# Fitting a nanobody to a DUF7718 protein

How does a binder cover a surface where aromatic rings, aliphatic side chains, hydroxyls and charges lie side by side? That is the problem posed by the helices and strands of this target, a bacterial DUF7718 domain-containing protein. All structures and effects on binding here are a prediction model's presumably reasonable guesses, not measurements.

Target sequence: MGRRTEYVIMFDDGVRKRHSHQTEKGCVQYFVVQLEVKVEDVWKVVIRYDCAHGFAHIDTYDLRGNQRKTELDLTFESALSYADWDLNENWEKYTQKFLRGEKL

Starting nanobody: EVQLLESGGGEVQPGGSLRLSCAASGFTLGSYPMSWYRQAPGKQREWVSHILPNGNIKYAESVKGRFTISRDNAKNTLYLQMSSLRAEDTAVYYCARLELSFGGLTTVWGQGTLVTVKP

The predicted pose of the binder on its target:
Amino acid sequence: MGRRTEYVIMFDDGVRKRHSHQTEKGCVQYFVVQLEVKVEDVWKVVIRYDCAHGFAHIDTYDLRGNQRKTELDLTFESALSYADWDLNENWEKYTQKFLRGEKL
Amino acid sequence: EVQLLESGGGEVQPGGSLRLSCAASGFTLGSYPMSWYRQAPGKQREWVSHILPNGNIKYAESVKGRFTISRDNAKNTLYLQMSSLRAEDTAVYYCARLELSFGGLTTVWGQGTLVTVKP
């Protein structure tokens, strides 16, 4: 019936992508795909794609934990596909910007 | 400067076919997520399909099996082949380039091309 997929990809020491999604009858019901960076032994979220609140969106964080939310005008299936590609392609750039302490 | 120019819209009978084109300039089309959207009169804009740089393709459920997205990187052009058209496919169709940078999402839109499926 429903299927759940969860995994972690380590990009580098202290840098990882976490992927979780659930499908039902071939349709994506929810997802979370996020880039995390370990700072002082604490894993911090850099960017999270998810579908909380019923729509696809991106949460971007700075080192202080401030958040910016950006709505994606995409279906859950498209947003999930985009999220995986984006983090696989751009994790190093995002990590560098985050660690430099750039404000949102 | 980055520009997208759609063409190929027009009037068609139900069950008919059209191919939309989106000529890109100012950037390499195959290096960005590219999408088609549409907006029917009085409706919100809705996503139709995307093709990602790695070749991954997705479709909205309402068009799956009837529409095909493709690109020709040599011509820097995105396509949408539409078949088995229905009245509810009537809309202005937009080509879009999506770019996420740290702290924001930027979308470049074309001006749109009108597709009318006659009743």
């Amino acid at each position: 019936m429903g299927r759940r997929t969860e995994y972690v990809i380590m990009f580098d020491d202290g840098v990882r992508k976490r992927h979780s999604h659930q499908t039902e009858k071939g349709c994506v019901q929810y997802f979370v795909v996020q880039l995390e960076v370990k700072v002082e032994d604490v894993w911090k979220v850099v960017i999270r794609y998810d579908c909380a609140h019923g729509f696809a969106h991106i949460d971007t964080y700075d080192l202080r934990g401030n958040q910016r939310k950006t709505e994606l005008d995409l279906t859950f299936e498209s947003a999930l596909s985009y999220a995986d590609w984006d983090l696989n392609e751009n994790w190093e750039k995002y990590t560098q910007k985050f660690l430099r302490g750039e404000k949102l | 400067e980055v520009q997208l120019l759609e063409s190929g819209g027009g009037e068609v009978q139900p069950g008919g076919s059209l191919r939309l084109s989106c000529a890109a300039s100012g950037f390499t089309l195959g290096s960005y997520p590219m999408s088609w959207y549409r907006q029917a009169p009085g409706k919100q804009r809705e996503w139709v399909s995307h093709i990602l740089p790695n070749g991954n393709i997705k479709y909205a459920e309402s068009v799956k099996g009837r529409f095909t997205i493709s690109r020709d990187n040599a011509k820097n052009t995105l396509y949408l082949q539409m078949s088995s058209l229905r009245a509810e496919d009537t809309a202005v169709y937009y080509c879009a380039r999506l770019e996420l940078s740290f702290g924001g999402l930027t979308t470049v839109w074309g001006q749109g091309t009108l597709v009318t499926v006659k009743p």

Numbering runs sequentially along each chain, without an antibody scheme. Replacements are always in the binder, and the residues they touch are the target's. Each mutant is built on and compared with the best design so far, the incumbent.

## The CDR loops against strands and helices

In CDR2, P53 rests on target W85; in CDR3, G104 grazes R68 and L105 lies against T70. What does P53G/G104N/L105N do?

Result: The combination is predicted to be neutral, and the start remains the incumbent. N105 loses steady contact and two CDR3 backbone hydrogen bonds disappear, but new contacts, including a bond from binder S101 to target Y94, may compensate.

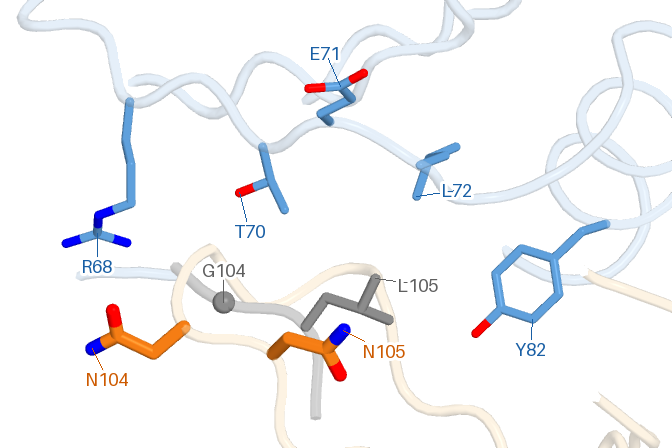
L105N and G104N near target R68 and T70, with old side chains gray, new ones orange and target residues blue. Dashes in these pictures mark polar contacts in a single prediction; the text counts only contacts that most of the models share.

H50 in CDR2 touches target S78. In CDR3, L98 skims Y82, while L100 contacts Y49 and I58 and bonds through its backbone to Y82 and Y94. How does H50Q/L98V/L100W fare?

Result: It underperforms badly in silico, with no reliable placement on the target. Tryptophan may be too bulky at 100, but no single replacement can be blamed.

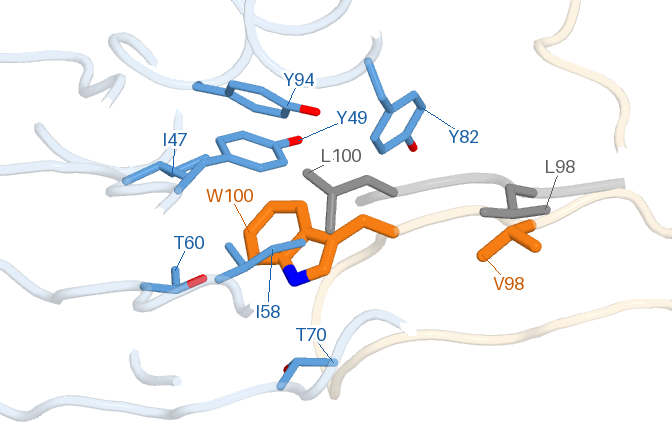
L100W and L98V laid onto the earlier pose, near target Y49, I58 and Y82.

What about H50M alone, replacing the histidine against target S78?

Result: This mutant is expected to be a stronger binder and becomes the incumbent. M50 keeps S78 and reaches Y82, probably because a flexible, nonpolar chain fits well against the ring. The gain comes despite two lost CDR3 backbone hydrogen bonds.

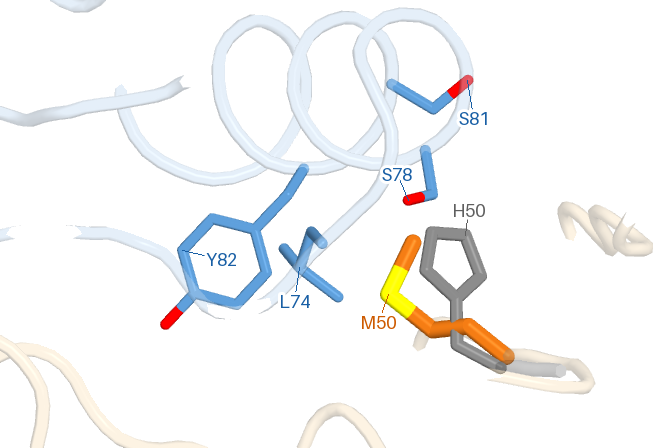
H50M beside target L74, S78, S81 and Y82.

S35 in CDR1 brushes target L74, and L105 now touches L72. K58 in CDR2 lies along S78 and S81 and forms a salt bridge with E77. What follows from S35P/K58R/L105H?

Result: By the score, it is far inferior. P35 has no stable contact, R58 hydrogen-bonds to S81, and H105 meets T70. Proline might distort the binder's backbone, though its effect is not isolated.

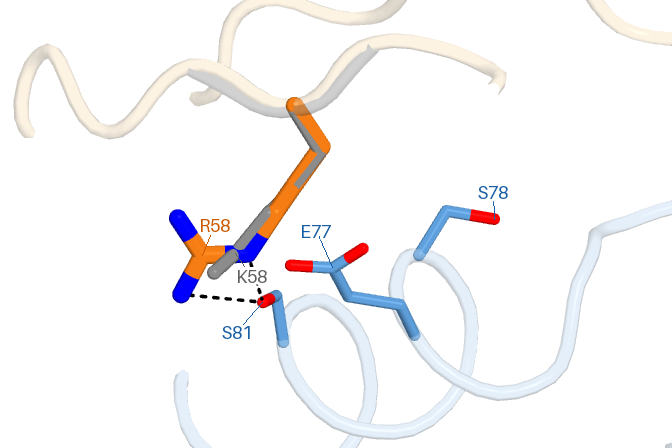
K58R beside target E77, S78 and S81.

## CDR2 and the helix carrying target S81

L52 spans target S81, Y82 and W85, P53 also meets W85, and G103 in CDR3 grazes R68. How does the site respond to L52W/P53M/G103E?

Result: A much weaker binder is expected, and its position is uncertain. Larger side chains may crowd the helix, but there are no dependable contacts to confirm this.

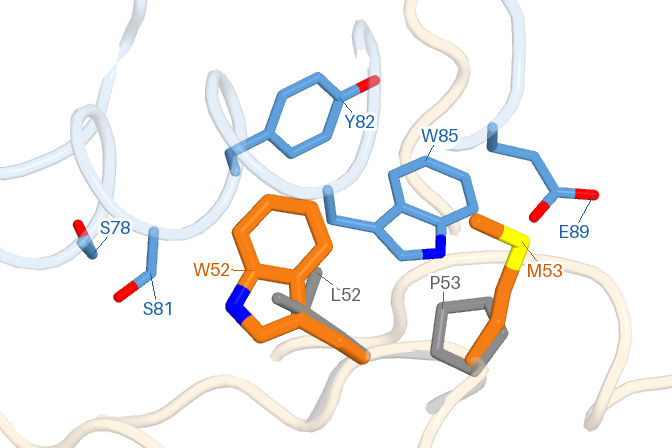
L52W and P53M laid onto the earlier pose, near target S81, Y82 and W85.

K58 pairs with target E77. What happens with K58R alone, which keeps the positive charge?

Result: The replacement is predicted to be deleterious. Arginine stays against S78 and S81 and hydrogen-bonds to the latter, but leaves E77. Equal charge does not guarantee equal geometry.

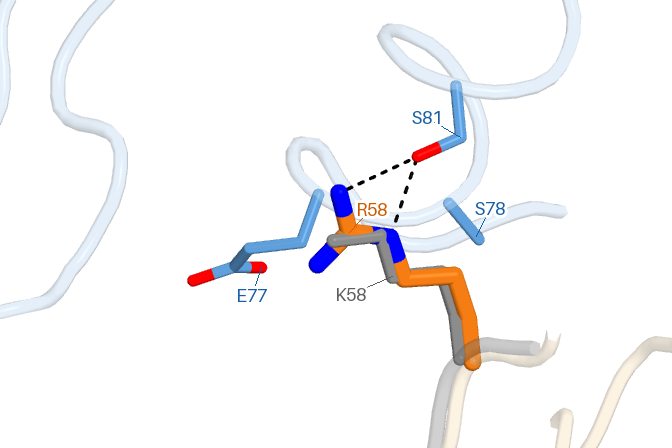
K58R with target E77, S78 and S81.

And if K58H puts a ring in place of that salt-bridging lysine?

Result: The score is about level, so lysine stays. Histidine makes the same contacts as arginine, and binder M50 adds target L74. Losing the bridge therefore seems insufficient to explain arginine's penalty.

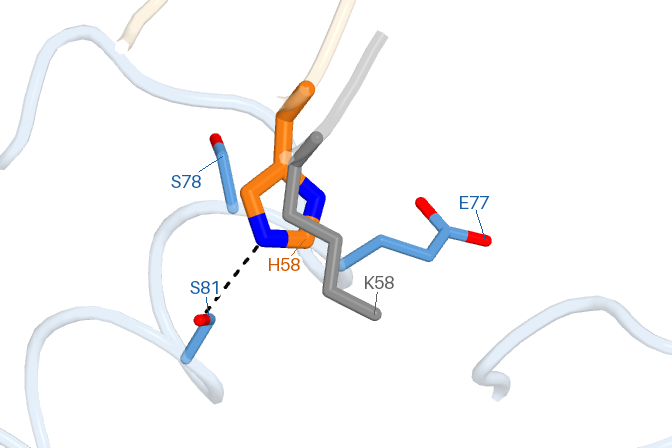
K58H beside target E77, S78 and S81.

## CDR3 and its surroundings

M50 covers target S78 and Y82, K58 pairs with E77, and F102 in CDR3 leans on K97 and L104. Where does M50H/K58N/F102G land?

Result: It falls far below the incumbent in silico. H50 lacks the Y82 contact, N58 bonds to S81, and G102 only skims R68 and L104. Undoing the methionine probably contributes to the loss.

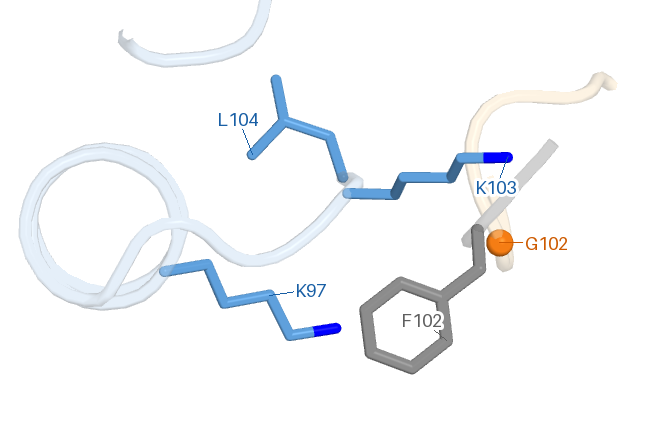
F102G near target K97, K103 and L104.

L100 touches target I58, and its backbone bonds to Y82. What does an aromatic ring, L100F, do here?

Result: The mutant outperforms the incumbent in silico and takes its place. F100 keeps both interactions and adds packing against Y82 and Y94, suggesting a fuller fit among the tyrosines. Binder M50 and F102 also gain contacts.

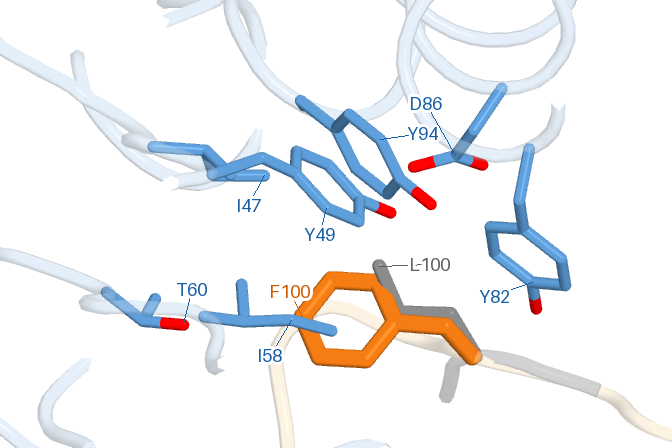
L100F among target Y49, I58, Y82 and Y94.

F102 now touches target V46, I47, T60, Y94, K97, F98 and L104. What is the effect of F102G?

Result: It is predicted to be neutral and is not kept. Glycine forms a backbone-to-backbone hydrogen bond with L104, while binder F100 trades packing on Y82 for I47 and T60. That rearrangement may offset the missing ring.

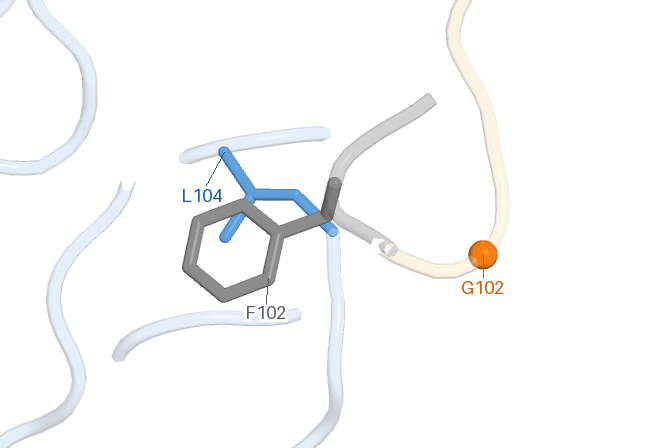
F102G near target L104, with the old binder laid onto the new pose.

P53 sits on target W85, K58 pairs with E77, and the G103 backbone bonds to R68. What comes of P53I/K58H/G103Y?

Result: The trio is predicted to be strongly deleterious. Yet I53 still meets W85, H58 bonds to S81, and Y103 keeps R68 while adding a bond to target E102. These contacts do not explain the drop; losing proline's rigidity is one possibility.

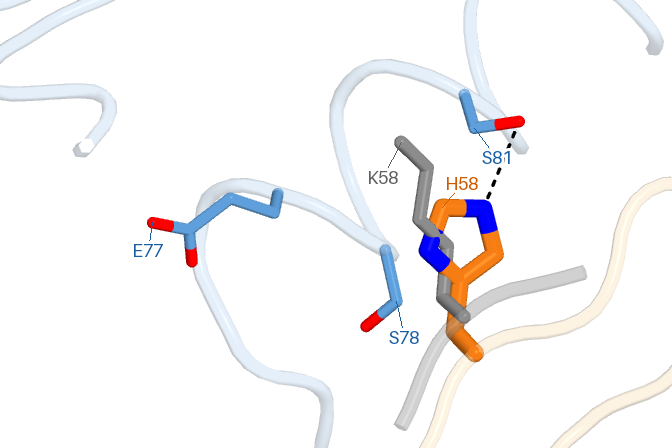
K58H with target E77, S78 and S81.

K58H/F102E/G103E alters the lysine at target E77, the ring beside F98 and the glycine bonded to R68. How does it compare?

Result: It is expected to be a weaker binder. H58 bonds to S81, but the new glutamates make little or no contact, and binder F100 loses target Y82. Carboxylates may be poorly suited to this partly nonpolar patch, despite nearby positive charges.

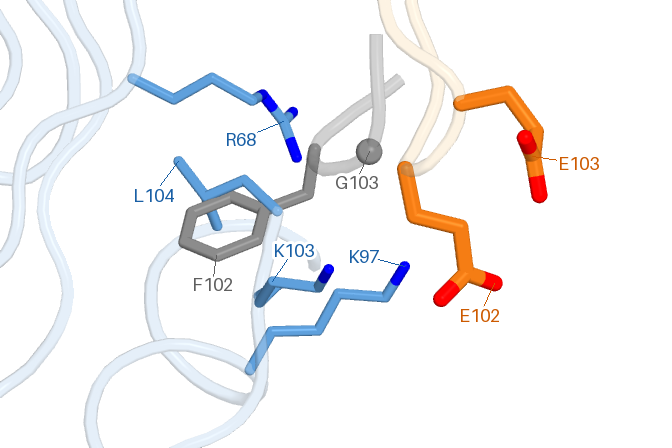
F102E and G103E near target R68, K97, K103 and L104, with the old binder laid onto the new pose.

F100 nestles among target I58, Y82 and Y94, with K58 still at E77 and G103 at R68. What does K58S/F100T/G103Y bring?

Result: Superior by the score, it becomes the incumbent. T100 hydrogen-bonds to Y49 and Y82, contacts I58 and D86, and bonds through its backbone to Y82 and Y94. Y103 lies against target E102 and bonds to it, while S58 merely brushes S78. Pairing with the target's tyrosine hydroxyls plausibly helps, but the credit belongs to the combination.

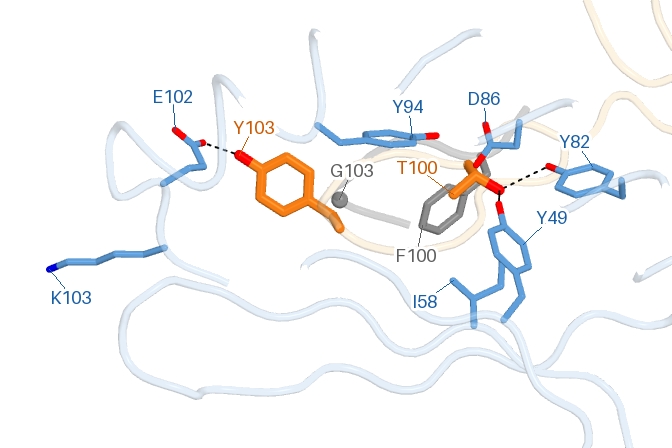
F100T and G103Y with target Y49, Y82, Y94 and E102.

## The helical face and the flanks of CDR3

L52 contacts target S81 and Y82, P53 meets W85, and E99 in CDR3 grazes Y82. How does L52F/P53Y/E99D perform?

Result: It underperforms severely in silico, and no trustworthy complex emerges. Again both 52 and 53 are enlarged, which suggests crowding without proving it.

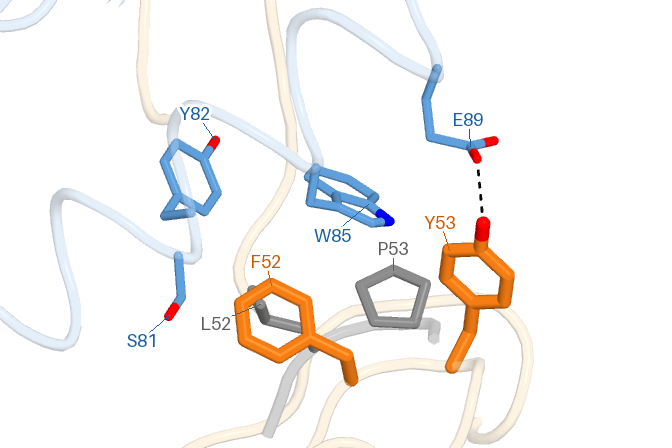
L52F and P53Y near target S81, Y82 and W85.

N56 in CDR2 hardly reaches target S81. What does one more methylene, N56Q, change?

Result: The prediction is neutral, so asparagine stays. Glutamine makes the same marginal contact, presumably remaining mostly in solvent.

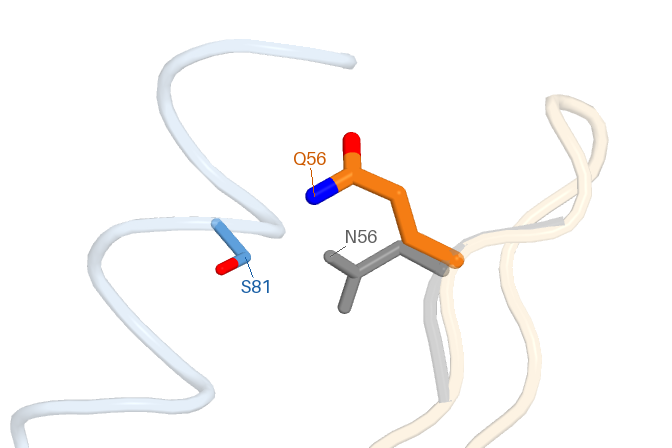
N56Q beside target S81.

F102 now lies against target Y61, D62, K97, F98, E102 and L104, its backbone bonded to T60. What does F102G do in this setting?

Result: Here it is predicted to be deleterious. Glycine's backbone bonds to R68 and L104, but binder T100 loses packing on I58 and D86. Perhaps threonine cannot compensate as the larger F100 could: a replacement's effect depends on its neighbors.

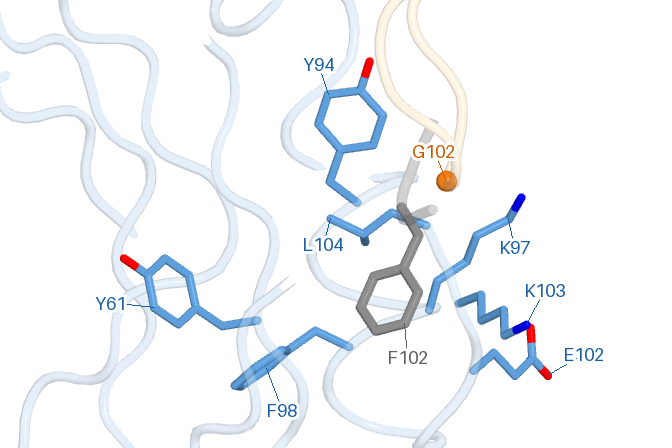
F102G among target Y61, K97, F98 and L104.

S58 in CDR2 only skims target S78. How does S58L compare?

Result: It roughly ties in silico, and serine stays. Leucine reaches E77, S78 and S81, but nonpolar contact with these polar residues apparently earns little.

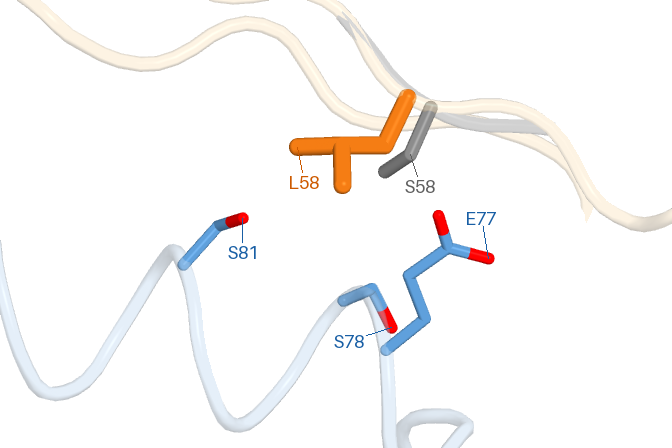
S58L beside target E77, S78 and S81.

Y103 bonds to target E102 and, through its backbone, to R68. What happens with Y103W?

Result: Similar binding is predicted, and tyrosine is retained. Tryptophan rests against K97, E102 and L104 and bonds to the backbone of target K103, seemingly an even trade.

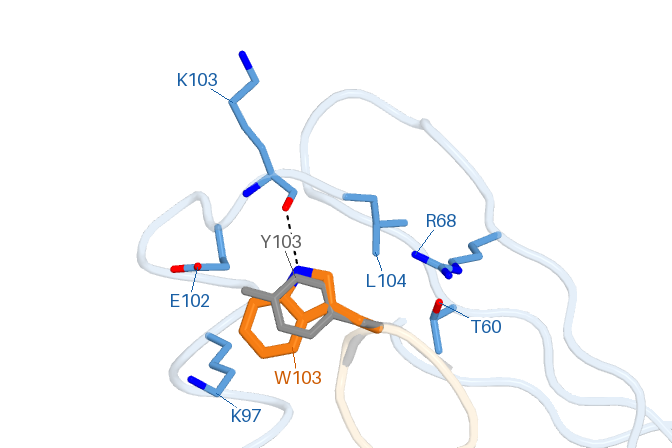
Y103W near target K97, E102, K103 and L104.

L105 covers target I58, T70 and L72. What follows from L105G?

Result: The mutant is far inferior by the score. Glycine makes no lasting contact, the binder shifts, L98 leaves target L74 and Y82, and T100 loses its bond to Y49. Since asparagine is tolerated in an earlier combination, the cause may be glycine's flexibility or this incumbent's particular packing.

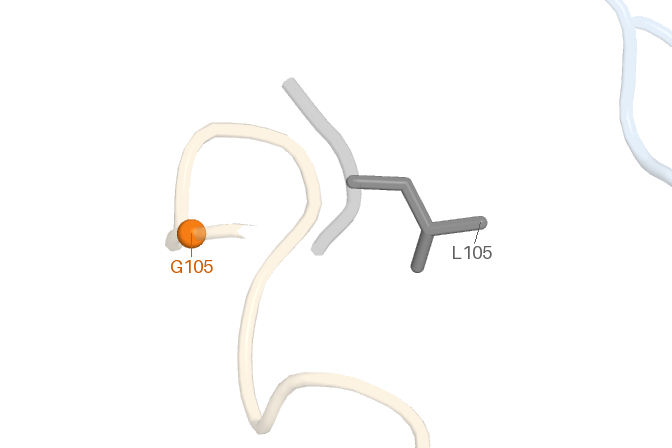
L105G, with the old binder laid onto the new pose.

## The whole interface

The best design carries H50M/K58S/L100T/G103Y relative to the start and is expected to be a much stronger binder.

Final sequence: EVQLLESGGGEVQPGGSLRLSCAASGFTLGSYPMSWYRQAPGKQREWVSMILPNGNISYAESVKGRFTISRDNAKNTLYLQMSSLRAEDTAVYYCARLETSFYGLTTVWGQGTLVTVKP

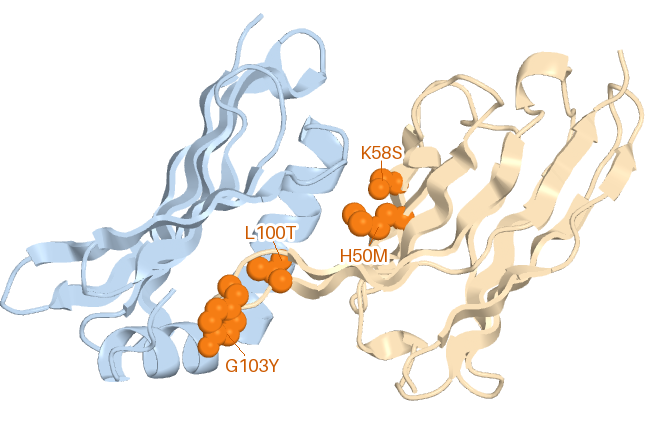
The final complex, with the target pale blue, the binder pale orange and side chains that differ from the start as orange spheres.

So what does this target want? Along its S78 to W85 helix, the predictions favor methionine over histidine at binder position 50, with L52 and P53 retained. Binder P33, N54 and the framework's Y37 and W47 also make contact, though none is varied.

In CDR3, they favor phenylalanine over leucine at 100, and better still a hydrogen-bonding threonine when accompanied by S58 and Y103. In that setting, they prefer F102 and L105 to glycine and accept either tyrosine or tryptophan at 103. Position 58 tolerates several side chains and appears not to need a salt bridge.

The predictions disfavor arginine at 58. With less certainty, because the replacements come in groups, they also argue against bulky residues at 52 and 53, proline at 35, tryptophan at 100 and glutamate at 102 and 103.